The target is a cupin domain-containing protein from Pseudomonadota. The binding site spans its H47–F51 loop, its P105–R107 loop and the helical stretch beginning at A108.

Target sequence: MTGPKIYRWSELPREDVRPGVSRTAFRGENSVMVMNWLEPGMEKRPHSHPFEQLAYILSGRVRFEIGDEVVEVGAGEVLRIPPDVVHCGEAMGDEVAVNLDVFAPPRADYLHLTRYQDEDFG

The binder is a nanobody, numbered sequentially along its chain. At the start, its CDR2 lies against the target's helical stretch, while CDR3 and framework aromatics meet the loops.

Starting design: QVQLQESGGGLVQAGGSLRLSCVASGRTLEDDSLVWFRQAPGKERKFVAAIREDDTLYAESVKGRFTISRDNAKNTVHLQMNSLKPEDTAVYYCHSYDIYTGTNYWGKGTQVTVSS

Structure prediction before any mutation:
């Protein structure tokens, strides 16, 4: 029996979502992690969903509009976006921001990005 | 105007089955993420099952008993509920998510009551 399989974010299948935004995902049985690359000048898209979102900034800075609040979040910082609250993120400055989102339960609209894991789940 | 309409709820004895349907008008569901939620009185809304294309997800409490499916020709999503238990009693809501615009659509719900 071999040890646990290790994945590298940089090697995972990545999709372009909209101008200046690309992402990949990694699923567990009851959660999914989504890594987003946010380029300066990216297209902003306010949205909401009935799932809480935990956002961690790995590098760069992101301006979040969350309901009526505006916050700027940098590397090493986290925040919780409640379910059903309209929110929008935008990379600040002149470097790509890297933002990790965690959802539990997983969202079906990300599962196509995690098919490389299908053998791990049977 | 986009509308989602649930149907198929009702009263059923424990161990029985129900099939819920949610039909959409005003938009095509084919590319959406489709979700069933349920909410018991005085409780928070809970995830039940989801489908996008052929990928499905189930809450642990319904796995093996409930099956989500869709019929694109009828613009409809279904929830087949087997081996029903009293704890499945709730209002069941259909939710559709437009993955391109981020828009949420909700039905008005259908009551499911499971008697012991």
């Amino acid at each position: 029996m071999t040890g646990p399989k290790i994945y590298r974010w940089s090697e995972l299948p990545r999709e372009d979502v909209r101008p200046g935004v690309s992402r990949t995902a990694f699923r567990g049985e009851n959660s999914v992690m989504v890594m987003n690359w946010l380029e300066p000048g990216m297209e902003k898209r306010p949205h909401s969903h009935p799932f809480e979102q935990l956002a961690y900034i790995l590098s760069g800075r992101v301006r979040f509009e969350i309901g009526d609040e505006v916050v700027e979040v940098g590397a090493g910082e986290v925040l919780r976006i409640p379910p059903d609250v309209v929110h929008c993120g935008e990379a600040m400055g002149d470097e790509v921001a890297v933002n990790l989102d965690v959802f539990a339960p997983p969202r079906a609209d990300y599962l196509h990005l995690t098919r490389y894991q299908d053998e791990d789940f049977g | 105007q986009v509308q989602l309409q649930e149907s198929g709820g009702g009263l059923v004895q424990a161990g029985g089955s129900l099939r819920l349907s949610c039909v959409a008008s005003g938009r095509t569901l084919e590319d959406d993420s489709l979700v069933w939620f349920r909410q018991a009185p005085g409780k928070e809304r809970k995830f039940v099952a989801a489908i996008r294309e052929d990928d499905t997800l189930y809450a642990e409490s319904v796995k093996g008993r409930f099956t989500i499916s869709r019929d694109n020709a009828k613009n409809t999503v279904h929830l087949q509920m087997n081996s029903l238990k009293p704890e499945d009693t709730a209002v069941y809501y259909c939710h559709s998510y437009d993955i391109y615009t981020g828009t949420n659509y909700w039905g008005k719900g259908t009551q499911v009551t499971v008697s012991s």

All structures and binding effects here are computed predictions, not experimental findings. Each step edits the baseline, meaning the best design so far.

## Step 1: Y97->D

With Y97->D in CDR3, the complex is predicted to be much looser than with the baseline. The tyrosine only grazes the target's H47, S48, H49, R107 and D109, yet the variant has no reliable pose. Losing the ring may leave a gap, or the new charge may repel D109.

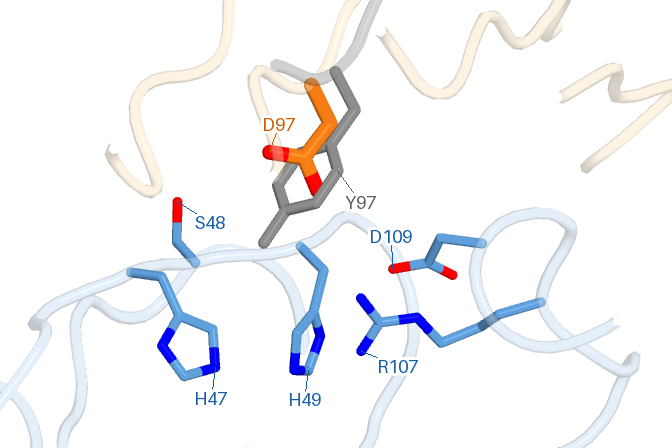
Y97->D near the target's H47–H49, R107 and D109, with the old side chain gray, the new one orange and target residues blue. Dashes in these pictures mark polar contacts in a single prediction; a bond that most other predictions lack is treated as absent in the text.

## Step 2: S33->G, L57->E, N104->D

This variant is likely to bind far less avidly than the baseline. Originally, S33 rests on the target's D109, L57 covers P106–A108 and L111, and N104 hydrogen-bonds to S48. The variant cannot be placed with confidence. Glutamate seems ill-suited to the largely nonpolar patch under position 57, but any of the edits could be responsible.

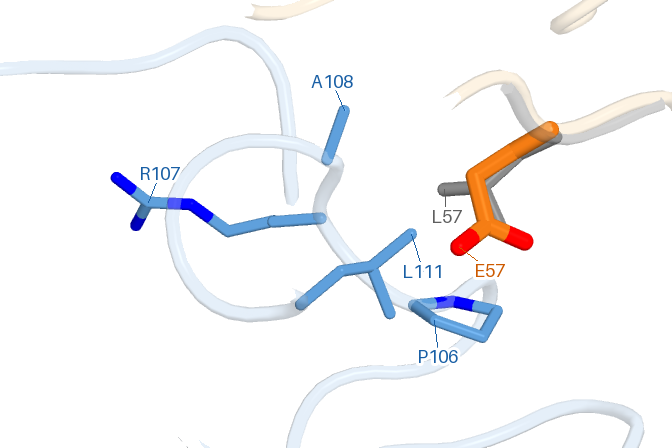
L57->E, overlaid on the earlier pose, near the target's P106–A108 and L111.

## Step 3: I51->M

The I51->M variant is predicted to engage the target more strongly and becomes the baseline. Both side chains at this CDR2 position merely brush the target's A108. Elsewhere, binder I99 settles against D109, while binder R52 loses its hydrogen bond to H112. The benefit may be indirect, with flexible methionine letting the loops sit differently.

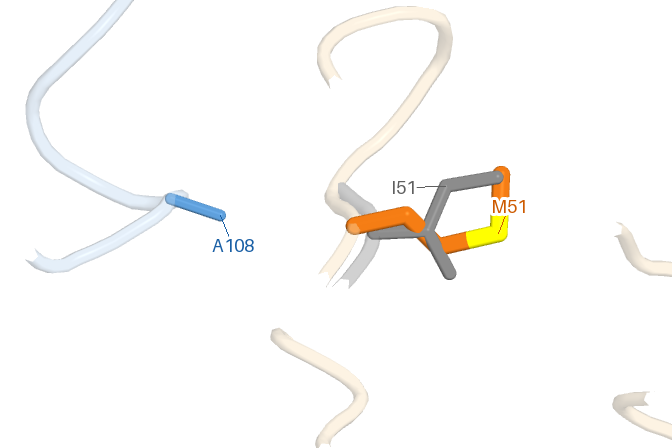
I51->M beside the target's A108.

## Step 4: L57->V

With L57->V in CDR2, the complex is likely much tighter, and the edit is carried forward. Valine keeps leucine's packing on the target's P106 and A108 but gives up R107 and L111. Lost contacts hardly explain a gain, though a compact nonpolar group may fit with less strain.

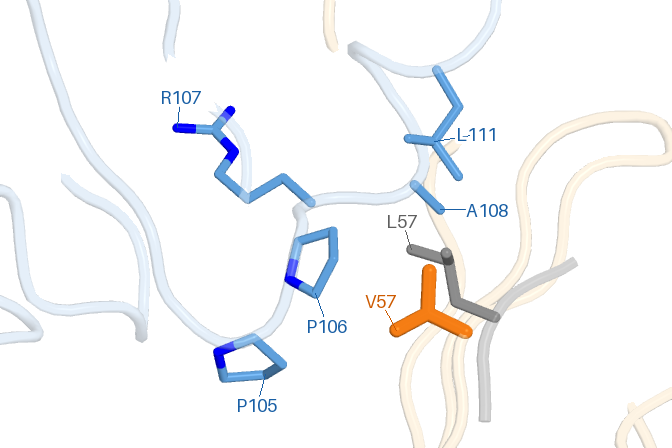
L57->V beside the target's P105–A108 and L111.

## Step 5: S33->Y, R52->P, D55->H

This combination is expected to bind much less avidly than the baseline. It replaces S33 and R52, which lie against the target's D109, and D55, which forms a salt bridge with R115. No dependable pose emerges. Tyrosine could crowd the interface, proline could distort CDR2, and histidine gives up the negative charge, but their effects cannot be separated.

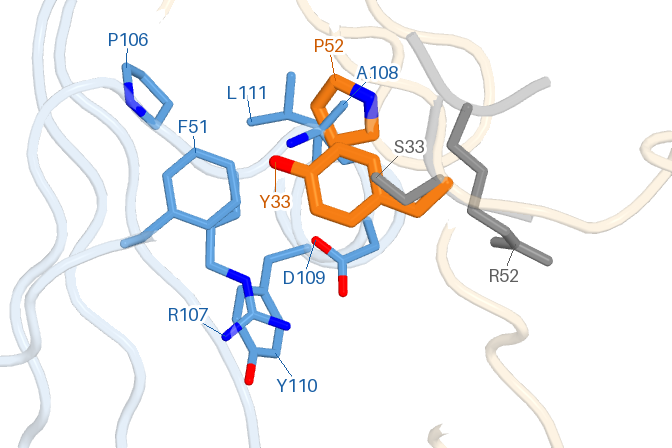
S33->Y and R52->P, overlaid on the earlier pose, near the target's F51 and P106–L111.

## Step 6: I99->V

In the model, I99->V engages the target about as strongly as the baseline, which stays in place. Both CDR3 side chains lean on the target's D109, so isoleucine's extra carbon appears dispensable.

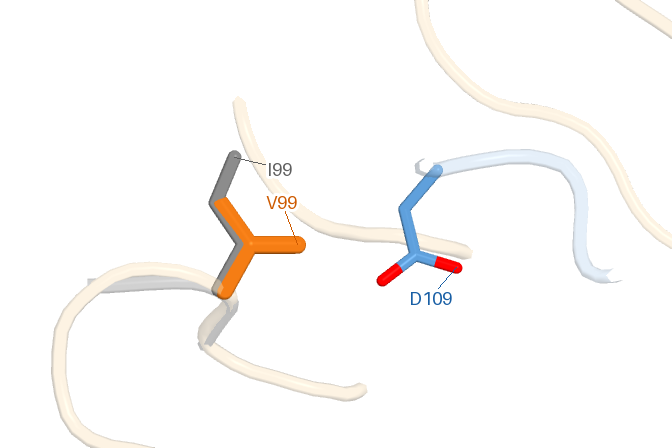
I99->V beside the target's D109.

## Step 7: A50->G, D55->E, I99->P

The complex bearing these edits is likely far looser than the baseline's. Glycine, like alanine, just brushes the target's A108, and E55 keeps the contacts with L111 and R115. Binder E53 gains a salt bridge to R115, and V57 reaches L111. In CDR3, however, P99 leaves D109 and Y97 loses its packing on H49. A disturbed CDR3 is plausible, although proline is not tested alone.

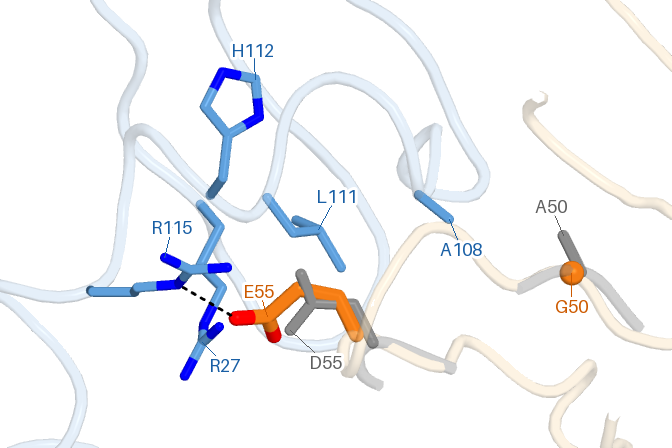
D55->E and A50->G near the target's R27, A108, L111, H112 and R115.

## Step 8: T56->I, I99->L, N104->F

This variant is likely to bind far less avidly, and the baseline stands. Beforehand, T56 skims the target's L111, I99 meets D109, and N104 hydrogen-bonds to S48. Afterward, the pose is too uncertain to read. Phenylalanine's side chain cannot make those hydrogen bonds, making it a suspect, though the other edits may contribute.

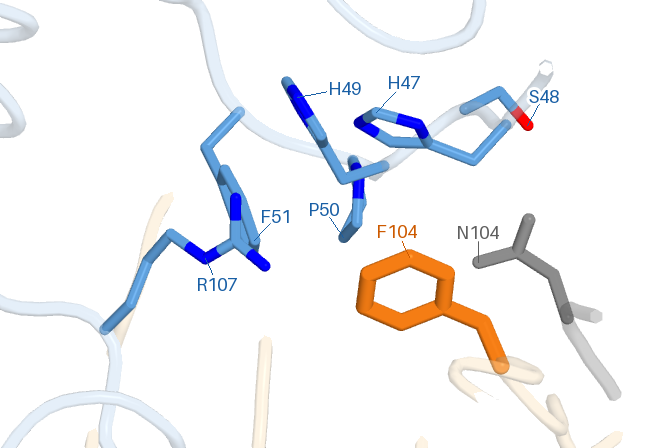
N104->F near the target's H47–F51 and R107.

## Step 9: Y100->F

The Y100->F variant is predicted to engage the target much as the baseline does and is not kept. This CDR3 residue hydrogen-bonds to the target's R45 through its own backbone, so the bond survives removal of the hydroxyl.

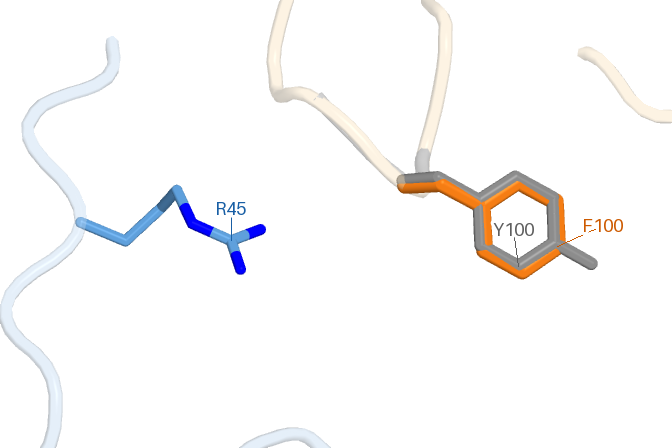
Y100->F beside the target's R45.

## Step 10: T56->S

With T56->S in CDR2, the complex is likely looser than with the baseline. Threonine lightly touches the target's L111, whereas serine makes no lasting contact. The missing methyl may also have steadied the loop, since so faint a contact explains little.

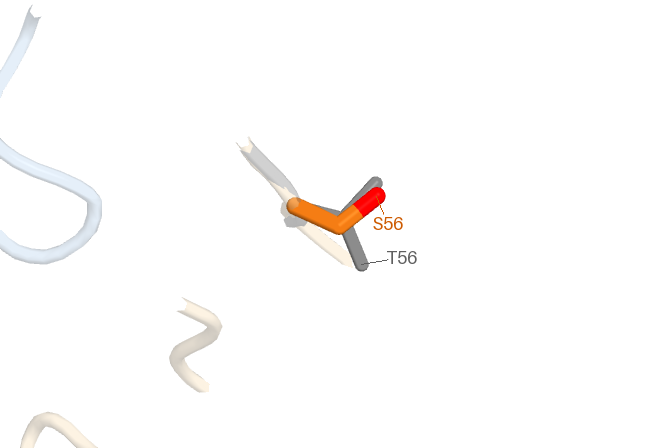
T56->S, with no target residue close enough to draw.

## Step 11: I99->D

The I99->D variant is expected to bind less avidly than the baseline. A nonpolar contact with the target's D109 gives way to neighboring negative charges. Repulsion probably outweighs the hydrogen bond that binder R52 gains to D109's backbone, consistent with neutral valine being tolerated here.

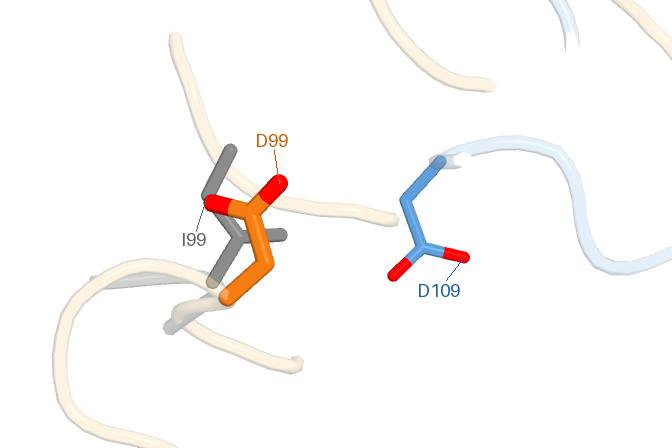
I99->D beside the target's D109.

## Step 12: D54->E, D55->Y, G102->Y

This variant is predicted to engage the target more strongly and becomes the baseline. In CDR2, Y55 trades aspartate's salt bridge for broad packing on the target's L111, H112, R115 and D118, plus a hydrogen bond to D118. Binder E53 and the longer E54 now pair with R115, though E54 also approaches the like-charged D118. Position 54 previously made no stable contact.

In CDR3, glycine only grazed the target's H47 and S48, while Y102 lies against its R45 and H47 and hydrogen-bonds to R18. Tyrosine offers both a flat surface and a polar tip, but the credit belongs to the edits as a group.

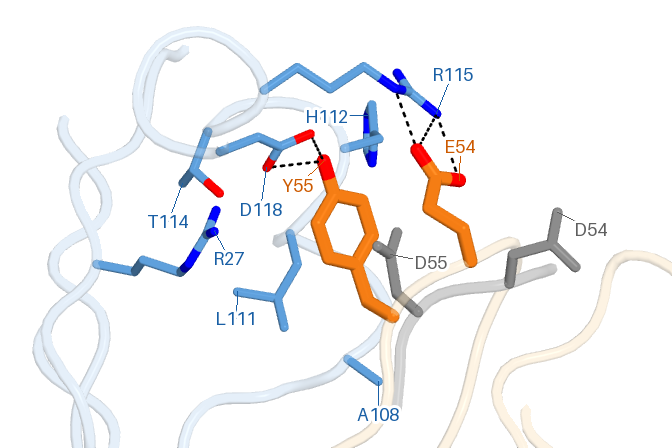
D55->Y and D54->E near the target's L111, H112, R115 and D118.

## Step 13: A50->V

With A50->V in CDR2, the complex is likely much looser than with the baseline. Valine presses on the target's A108, which alanine only brushed. Binder R52 gains a hydrogen bond to D109's backbone, but Y55 slips off H112. The extra bulk may wedge CDR2 out of position.

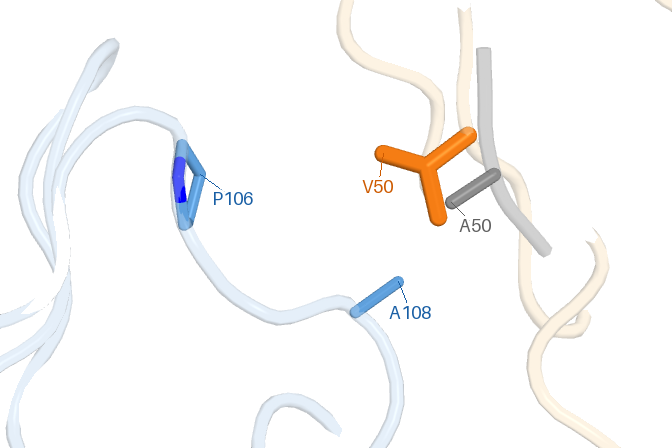
A50->V beside the target's P106 and A108.

## Step 14: A50->S, Y97->R, Y102->F

This trio is likely to bind far less avidly than the baseline, with no trustworthy pose. Serine adds polarity beside the target's A108, arginine replaces the ring resting on H49, and phenylalanine lacks the hydroxyl available to bond with R18. As in step 1, a charge replaces Y97, although here it cannot be singled out.

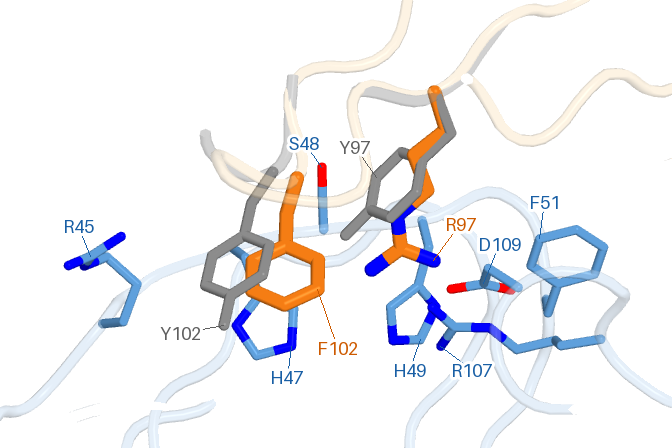
Y102->F and Y97->R, overlaid on the earlier pose, near the target's R45, H47–H49, R107 and D109.

## Step 15: Y55->L

In the model, Y55->L engages the target less strongly than the baseline. Leucine retains the target's L111 and H112 but loses R115 and D118, including the hydrogen bond. Binder I99 also leaves D109. Although V57 regains A108 and E54 escapes D118's charge, tyrosine's reach and hydroxyl seem to matter more.

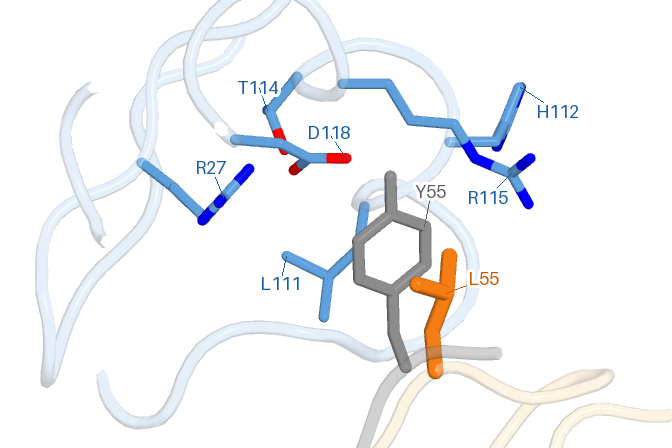
Y55->L near the target's L111, H112, R115 and D118.

## Step 16: E53->Y

The complex bearing E53->Y is likely looser than the baseline's. Glutamate forms a salt bridge with the target's R115, while tyrosine finds no steady partner. Easing the repulsion between binder E54 and target D118 apparently does not compensate.

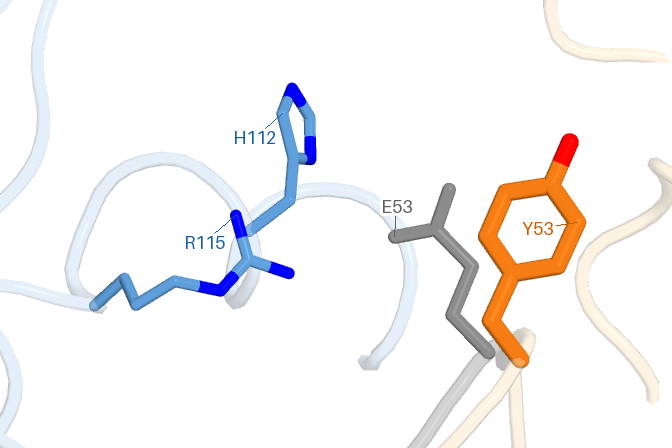
E53->Y near the target's H112 and R115.

## Step 17: M51->F

The M51->F variant is expected to bind less avidly than the baseline. Either residue scarcely touches the target's A108, so the effect looks indirect. Binder R52, I99 and Y100 gain contacts with D109, Y110 and E15 respectively, but N104 loses its hydrogen bond to the S48 side chain. The rigid ring may shift the loops unfavorably.

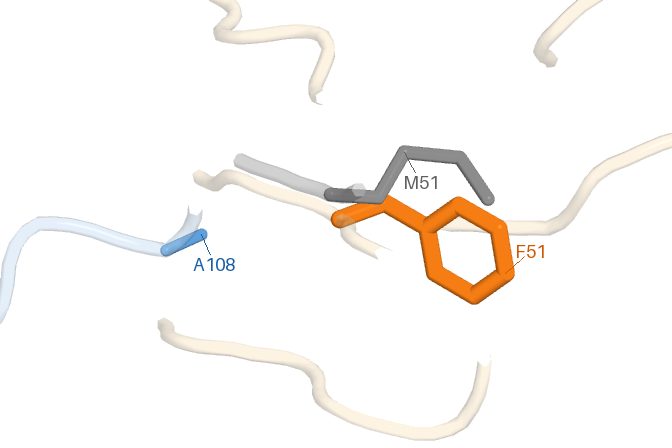
M51->F beside the target's A108.

## Step 18: N104->T

The N104->T variant is predicted to engage the target far less strongly than the baseline. Asparagine hydrogen-bonds to both the backbone and side chain of the target's S48, which threonine hardly reaches. Polarity alone seems insufficient without the amide's length and geometry, in keeping with the earlier combinations containing aspartate or phenylalanine here.

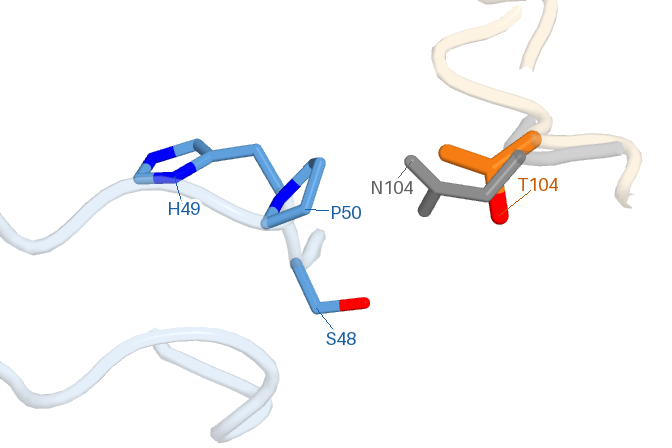
N104->T near the target's S48, H49 and P50.

## What this target wants

The best design comes from step 12 and carries I51->M, D54->E, D55->Y, L57->V and G102->Y. It is predicted to bind far better than the start, with a confidently modelled interface.

Final design: QVQLQESGGGLVQAGGSLRLSCVASGRTLEDDSLVWFRQAPGKERKFVAAMREEYTVYAESVKGRFTISRDNAKNTVHLQMNSLKPEDTAVYYCHSYDIYTYTNYWGKGTQVTVSS

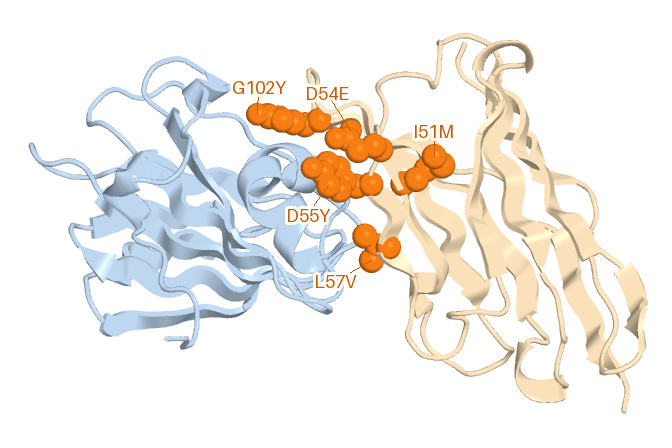
The final complex, with the target pale blue, the binder pale orange and side chains that differ from the start as orange spheres.

Along the target's helical stretch, the predictions favor glutamate at binder position 53 facing R115, tyrosine at 55 spanning L111 to D118, and compact valine at 57 on P106. Nearby, they prefer alanine at 50, methionine at 51 and threonine at 56, despite little direct contact.

In CDR3, they favor asparagine at 104 for the target's S48, tyrosine at 97 against H49, and isoleucine or valine at 99 against D109. Position 100 accepts tyrosine or phenylalanine. The binder's E54 and Y102 make useful-looking contacts but are never tested alone. Its framework residues F37, F47 and W106 cover the target's P50, F51 and P105, and its R45 and K63 pair with D84 and E29, all unedited.

The predictions argue against aspartate at binder positions 97 and 99, added bulk at 50 or 51, and giving up the polar contacts to the target's S48 and R115.